Q: How can a binder grip a site where a tryptophan's broad aromatic ring sits among charged side chains, beside a loop offering backbone hydrogen bonds? The target is the gammaproteobacterial FAD assembly factor SdhE, and the binder is a nanobody.

Target sequence: MMASELRWRCRRGMRELDILLEDYLNQHYECASVEEQRAFKKLLALTDPQLYGYLLGKQVPAEKPLQRVVNRIIKAEKTLQ

Starting nanobody: QVQLQESGGGLVQSGGSLRLSCAASRNSFRPHGMGWYRQAPGNQRELVASINKNGRTDYVDSVKGRFTISRDIAENTVYLQMNSLNPEDTAVYYCKGLYERGTLLVDYWGKGTQVTVSS

Structure prediction before any mutation:
């Protein structure tokens, strides 16, 4: 999946989601493991309500790789503040 | 299922213009986003322009200022206006739609339309 396509898939039209996803893509994706990159792509295949639940809400993904990448996205945003 | 059909390709001289259209099948849902891709021989297919459901547009640097993506929501059609064309723009141009199906975004591709720019 090309970098421009990943960026397009990060853009959900909701400011909070867009910031979290694009910051991770810009700063962490290329240095992440293949397994984490695959988990991030799987996360981007979800709809906006699902992403909101995981990234901004109280929902926890059932799959461990998704849990880890969600935690990395949230932690990365905190580090930049 | 969503079917996408491109039109408007052809042969044009350098410096010329073309307008591509991508019509979605009849009563398709409004997409999460639409994009135009191009593929020259021997190259990977690349995203050149996109428009999301909220109207945000984005372009690859090589086409900024020359290409404009737009949409007609009532006709379920997306356009790519291509101005100041040069031979490096020669490619098959594909339309892609991202559609929400259940909890997933699903990709639908058009069949492509050839654009050839002669010097």

A: It has to cover nonpolar surface without stranding polar groups. All structures and binding effects here are computed, not measured. Numbering runs sequentially along each chain, without an antibody scheme. Each mutant is built on and compared with the template, the best nanobody so far.

Q: What do G33A in CDR1 and G102T and L105V in CDR3 do?

A: The mutant is disfavored by the calculation. Originally, the glycines graze target W8 and T47 respectively, and L105 makes a backbone hydrogen bond with target A45. The mutant cannot be placed reliably, and no single replacement can be blamed.

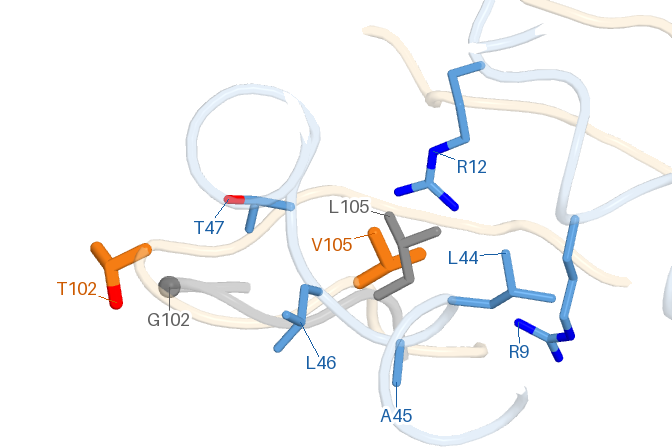
L105V and G102T near target A45, L46 and T47, with old side chains gray, new ones orange and target residues blue. Each close-up shows one of several predicted models, with close polar atoms joined by dashes; the text goes by what most predictions agree on, which may be fewer bonds.

Q: And G33Y with N54D in CDR2 and T103I in CDR3?

A: Predicted binding is greatly reduced. In the template, N54 brushes target G13, and T103 pairs backbones with target T47. Tyrosine might crowd target W8, but the new arrangement is uncertain.

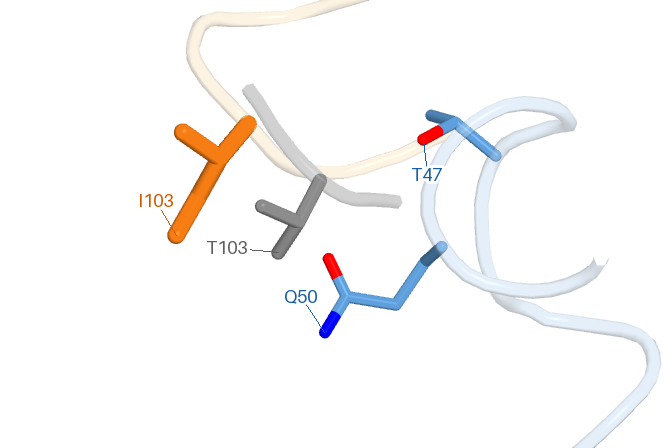
T103I laid onto the template's pose, beside target T47 and Q50.

Q: What about L98M in CDR3?

A: It comes out ahead in the prediction and becomes the template. Leucine rests against target W8, while methionine reaches R9 as well. Its longer, flexible chain probably suits both the ring and the arginine's hydrocarbon stem.

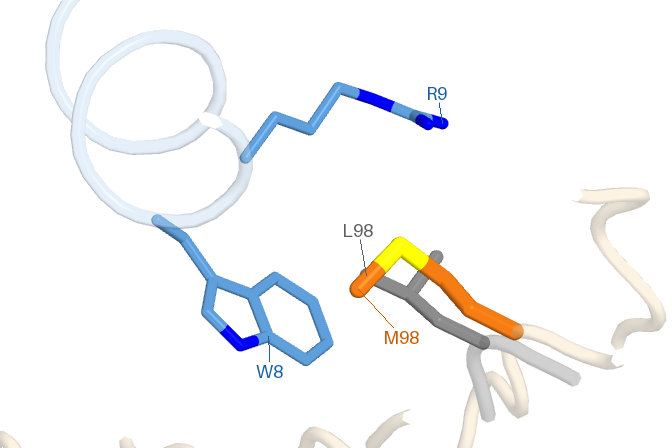
L98M beside target W8 and R9.

Q: And L104M, also in CDR3?

A: Predicted binding is essentially unchanged, so leucine stays. It skims target A45, L46 and T47, and methionine settles closer on A45 without evident benefit.

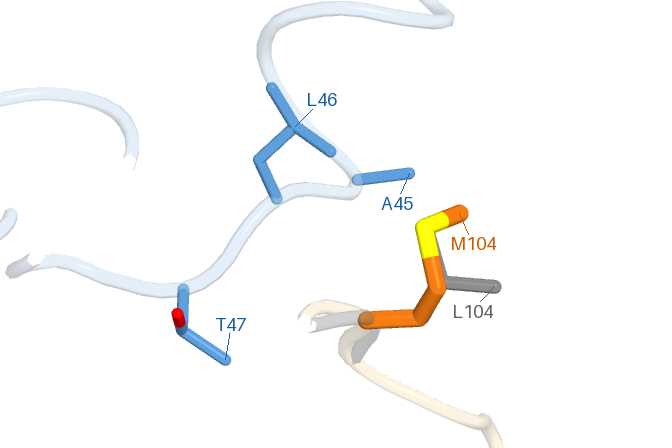
L104M beside target A45, L46 and T47.

Q: How about N52P in CDR2 with D107Y in CDR3?

A: That is a large predicted loss, with no dependable pose. Proline removes the amide of N52, which hydrogen-bonds to target W8 and the R11 backbone. Tyrosine removes the charge that pairs D107 with target R9. Either could matter.

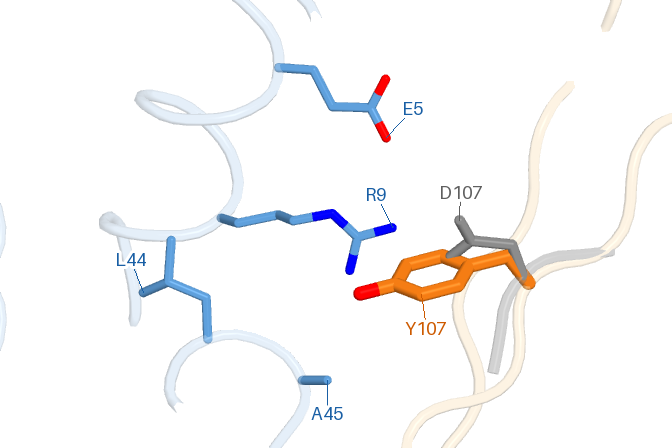
D107Y superimposed on the template's pose, near target E5 and R9.

Q: What does L104P do?

A: It is strongly disfavored by the calculation. Proline presses on target A45, which leucine only skims, but the backbone hydrogen bond from binder T103 to target T47 disappears. The rigid ring probably distorts this stretch.

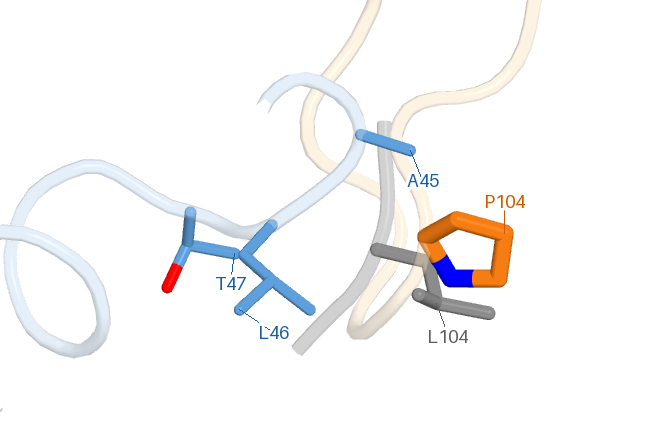
L104P beside target A45, L46 and T47.

Q: And L104Y?

A: The prediction is about level, and the template stands. Tyrosine meets target A45, L46 and T47 as lightly as leucine, although binder T103 loses its packing against target Q50.

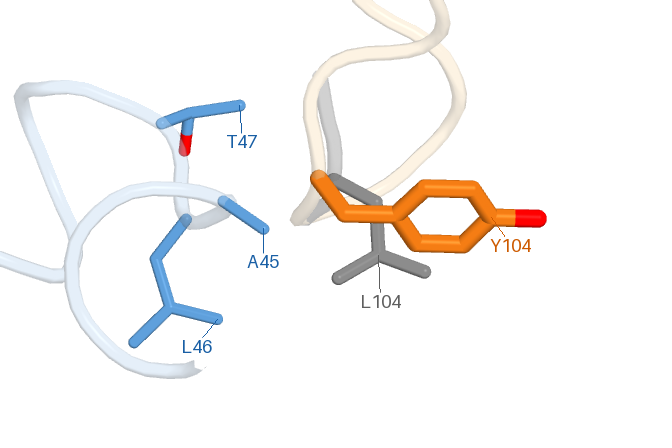
L104Y beside target A45, L46 and T47.

Q: What happens with N54Y and G102N?

A: The mutant is predicted to bind far more weakly. The original residues only graze target G13 and T47 respectively. Larger ones may not fit, but without a trustworthy pose that is conjecture.

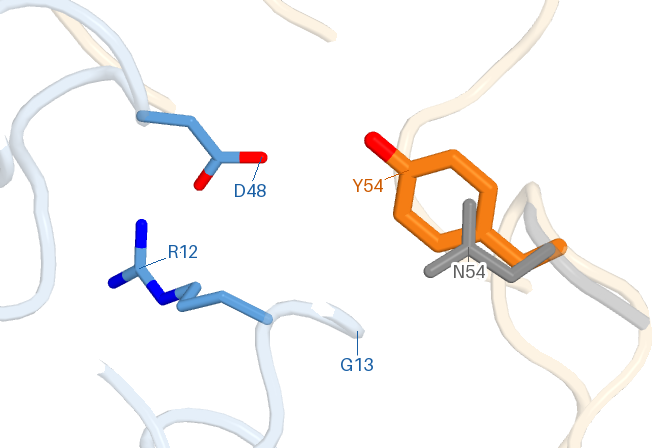
N54Y near target R12, G13 and D48.

Q: And D107T alone?

A: Predicted binding falls sharply, and the docking becomes uncertain. Aspartate lies near the like charge of target E5 but forms a salt bridge with target R9. Both mutants lacking it fare badly, suggesting that the attraction matters more in this template.

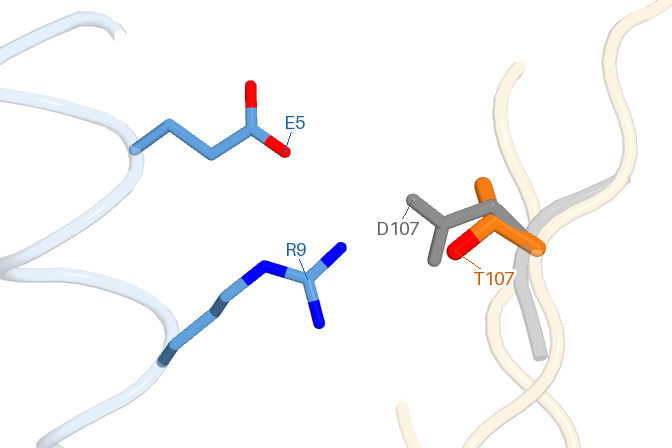
D107T overlaid on the template's pose, near target E5 and R9.

Q: What about D58M in CDR2?

A: It gives a predicted gain and is carried forward. Methionine gives up a salt bridge with target R11 but still lies against it and adds W8. Binder L105 also gains contact with target T47. Nonpolar burial plausibly outweighs the lost charge pair.

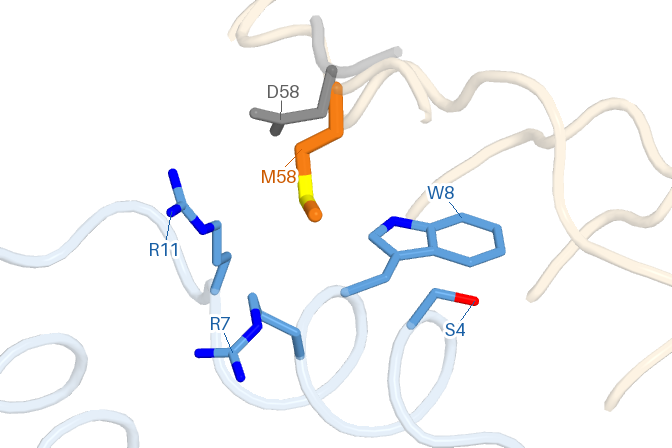
D58M near target S4, W8 and R11.

Q: And R56F in CDR2 with T103N?

A: This pair comes out behind in the prediction. Phenylalanine keeps contact with target R11 and removes a like charge, but loses a salt bridge to target D18. Asparagine keeps the backbone bond and adds a hydrogen bond to target Q50, while binder L105 slips off target T47. The effects cannot be separated.

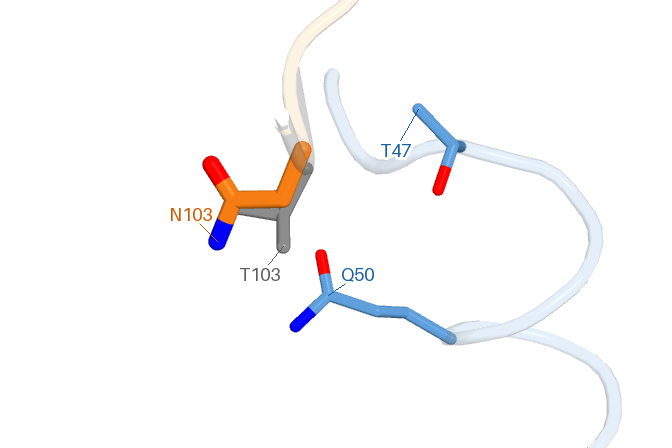
T103N beside target T47 and Q50.

Q: What does G102L do?

A: It brings a large predicted loss. Leucine, like glycine, hardly meets target T47, and binder L105 loses its packing there. The loop may need a backbone shape that glycine adopts most easily.

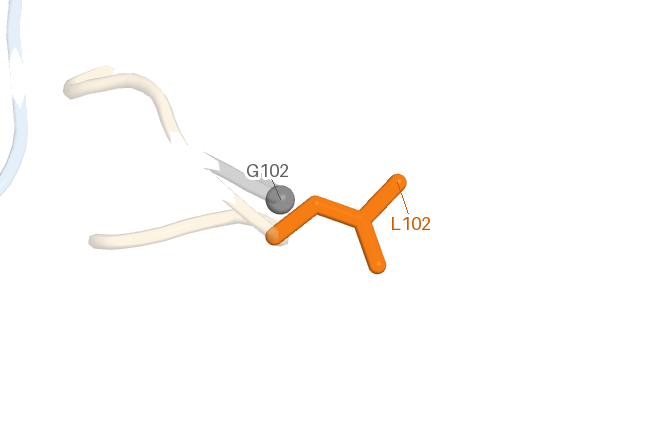
G102L, with no target residue close enough to draw.

Q: How about M34V in CDR1 with E100P in CDR3?

A: Predicted binding is improved, and both join the template. Position 34 stays marginal to target W8, and proline touches target T47 less than glutamate does, so the contacts do not explain the gain.

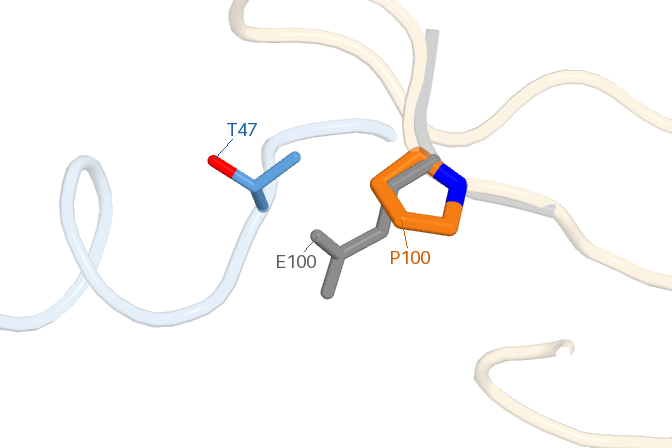
E100P near target T47.

Q: And L105V by itself?

A: It falls far behind in the prediction. Valine preserves the backbone bond to target A45 and contact with T47, but loses leucine's packing against A45. The shorter side chain apparently lacks the reach.

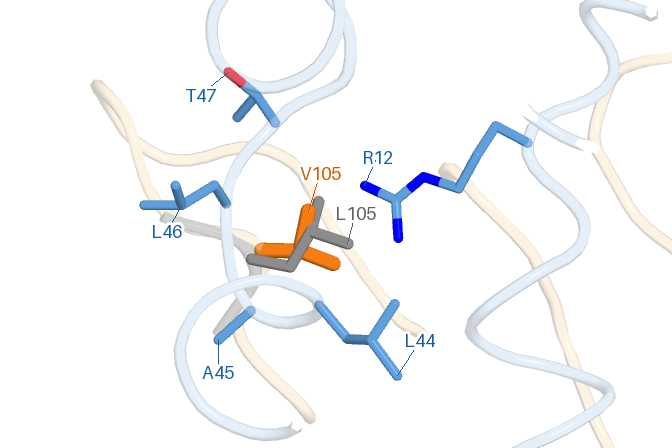
L105V near target A45, L46 and T47.

Q: What about R56F by itself?

A: Predicted binding is about the same, so arginine stays. Phenylalanine lies against target R11 without the repulsion, and binder N54 gains a hydrogen bond to the target R12 backbone. Perhaps offsetting this, binder Y37 and M58 lose packing against target E5 and R11 respectively.

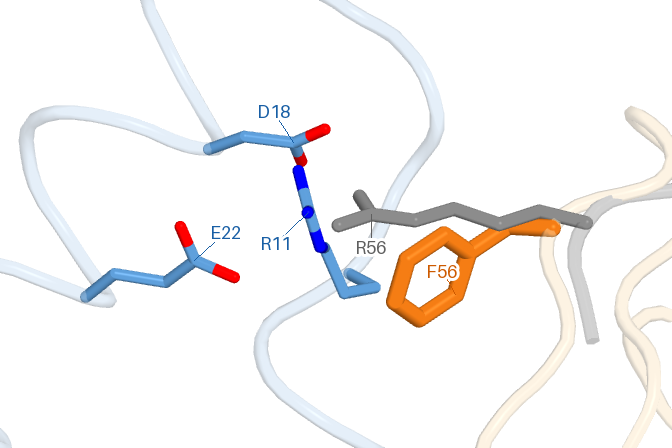
R56F near target R11, D18 and E22.

Q: And G33E and T103Q with S50R in CDR2?

A: The calculation shows no clear preference, and the template is kept. The pose shifts: E33 packs against and hydrogen-bonds to target W8 and pairs with R9. R50 keeps serine's contact with target W8 and pairs with E5, while Q103 adds a hydrogen bond to target Q50. However, R50 approaches the positive target R9, and binder framework residue Y37 loses target E5 and W8. These changes may cancel.

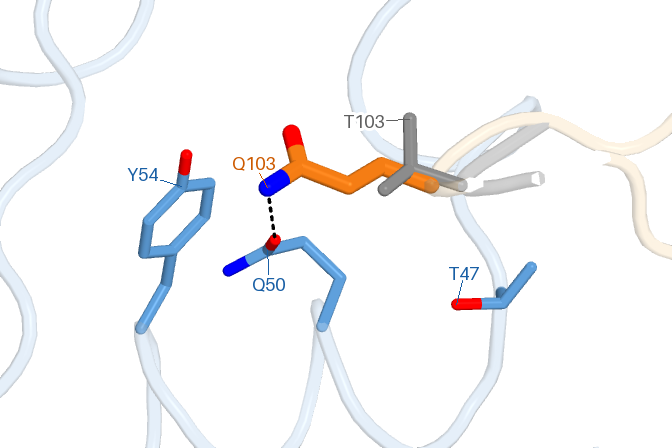
T103Q near target T47, Q50 and Y54.

Q: What does L104M do on the present template?

A: Again predicted binding hardly moves, and leucine remains. Methionine turns glancing contacts with target A45 and L46 into packing, which seems to count for little here.

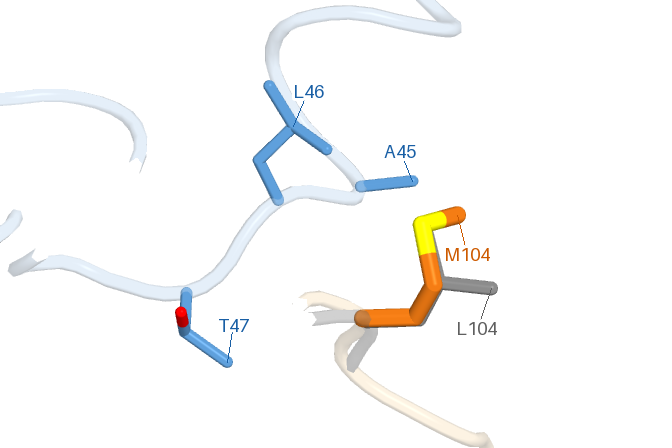
L104M beside target A45, L46 and T47.

Q: And V34I and G35I in CDR1, together with R56F?

A: This mutant is predicted to bind more tightly and becomes the template. I34 remains peripheral, but I35 lies against target W8, which glycine scarcely reaches. F56 retains target R11 and adds packing and a backbone hydrogen bond to W8. That tryptophan also gains a hydrogen bond with binder S50 and packing from binder N52. Binder L47 picks up target E5, while binder Y37 loses target E5 and W8. Better enclosure of the ring is a plausible reason, though no single replacement can take the credit.

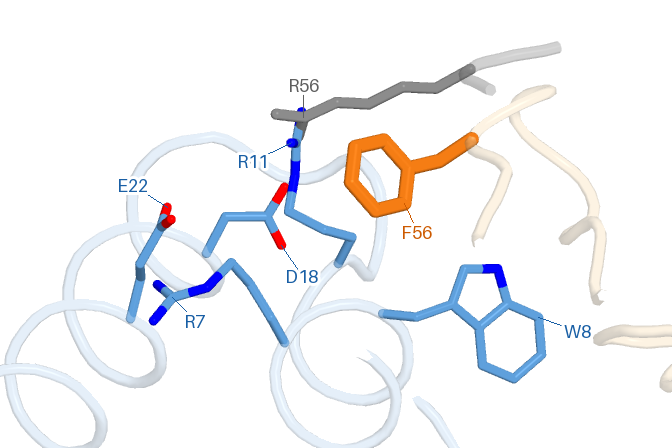
R56F near target R7, W8 and R11.

Q: Which design is best overall?

A: This last one, which the calculation favors over the start by a wide margin, with a confidently modelled interface. It carries M34I, G35I, R56F, D58M, L98M and E100P.

Final nanobody: QVQLQESGGGLVQSGGSLRLSCAASRNSFRPHGIIWYRQAPGNQRELVASINKNGFTMYVDSVKGRFTISRDIAENTVYLQMNSLNPEDTAVYYCKGMYPRGTLLVDYWGKGTQVTVSS

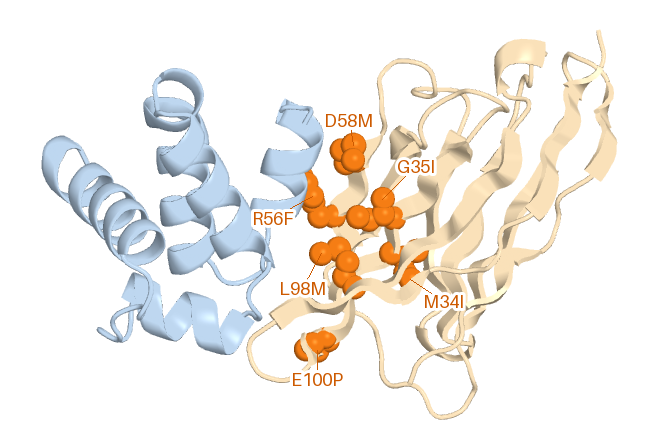
The final complex, with the target pale blue, the binder pale orange and side chains that differ from the start as orange spheres.

Q: So what does this target want from a binder?

A: The predictions favor nonpolar side chains around target W8: binder I35, F56, M58 and M98, with F56 and M98 also lying against target arginines. Polar partners complete that patch, as binder S50 hydrogen-bonds to target W8, and binder N52 and N54 to the target backbone at R11 and R12. Binder K53 pairs with target D48.

They also favor backbone pairing of binder T103 and L105 with target T47 and A45, with glycine at 102 and leucine at 105. Aspartate at binder 107 appears worth keeping, although its salt bridge is not among the final contacts. Binder position 104 tolerates methionine or tyrosine. The predictions argue against proline there, bulk at 102 or a shorter side chain at 105, and against assuming that extra salt bridges or hydrogen bonds bring a gain.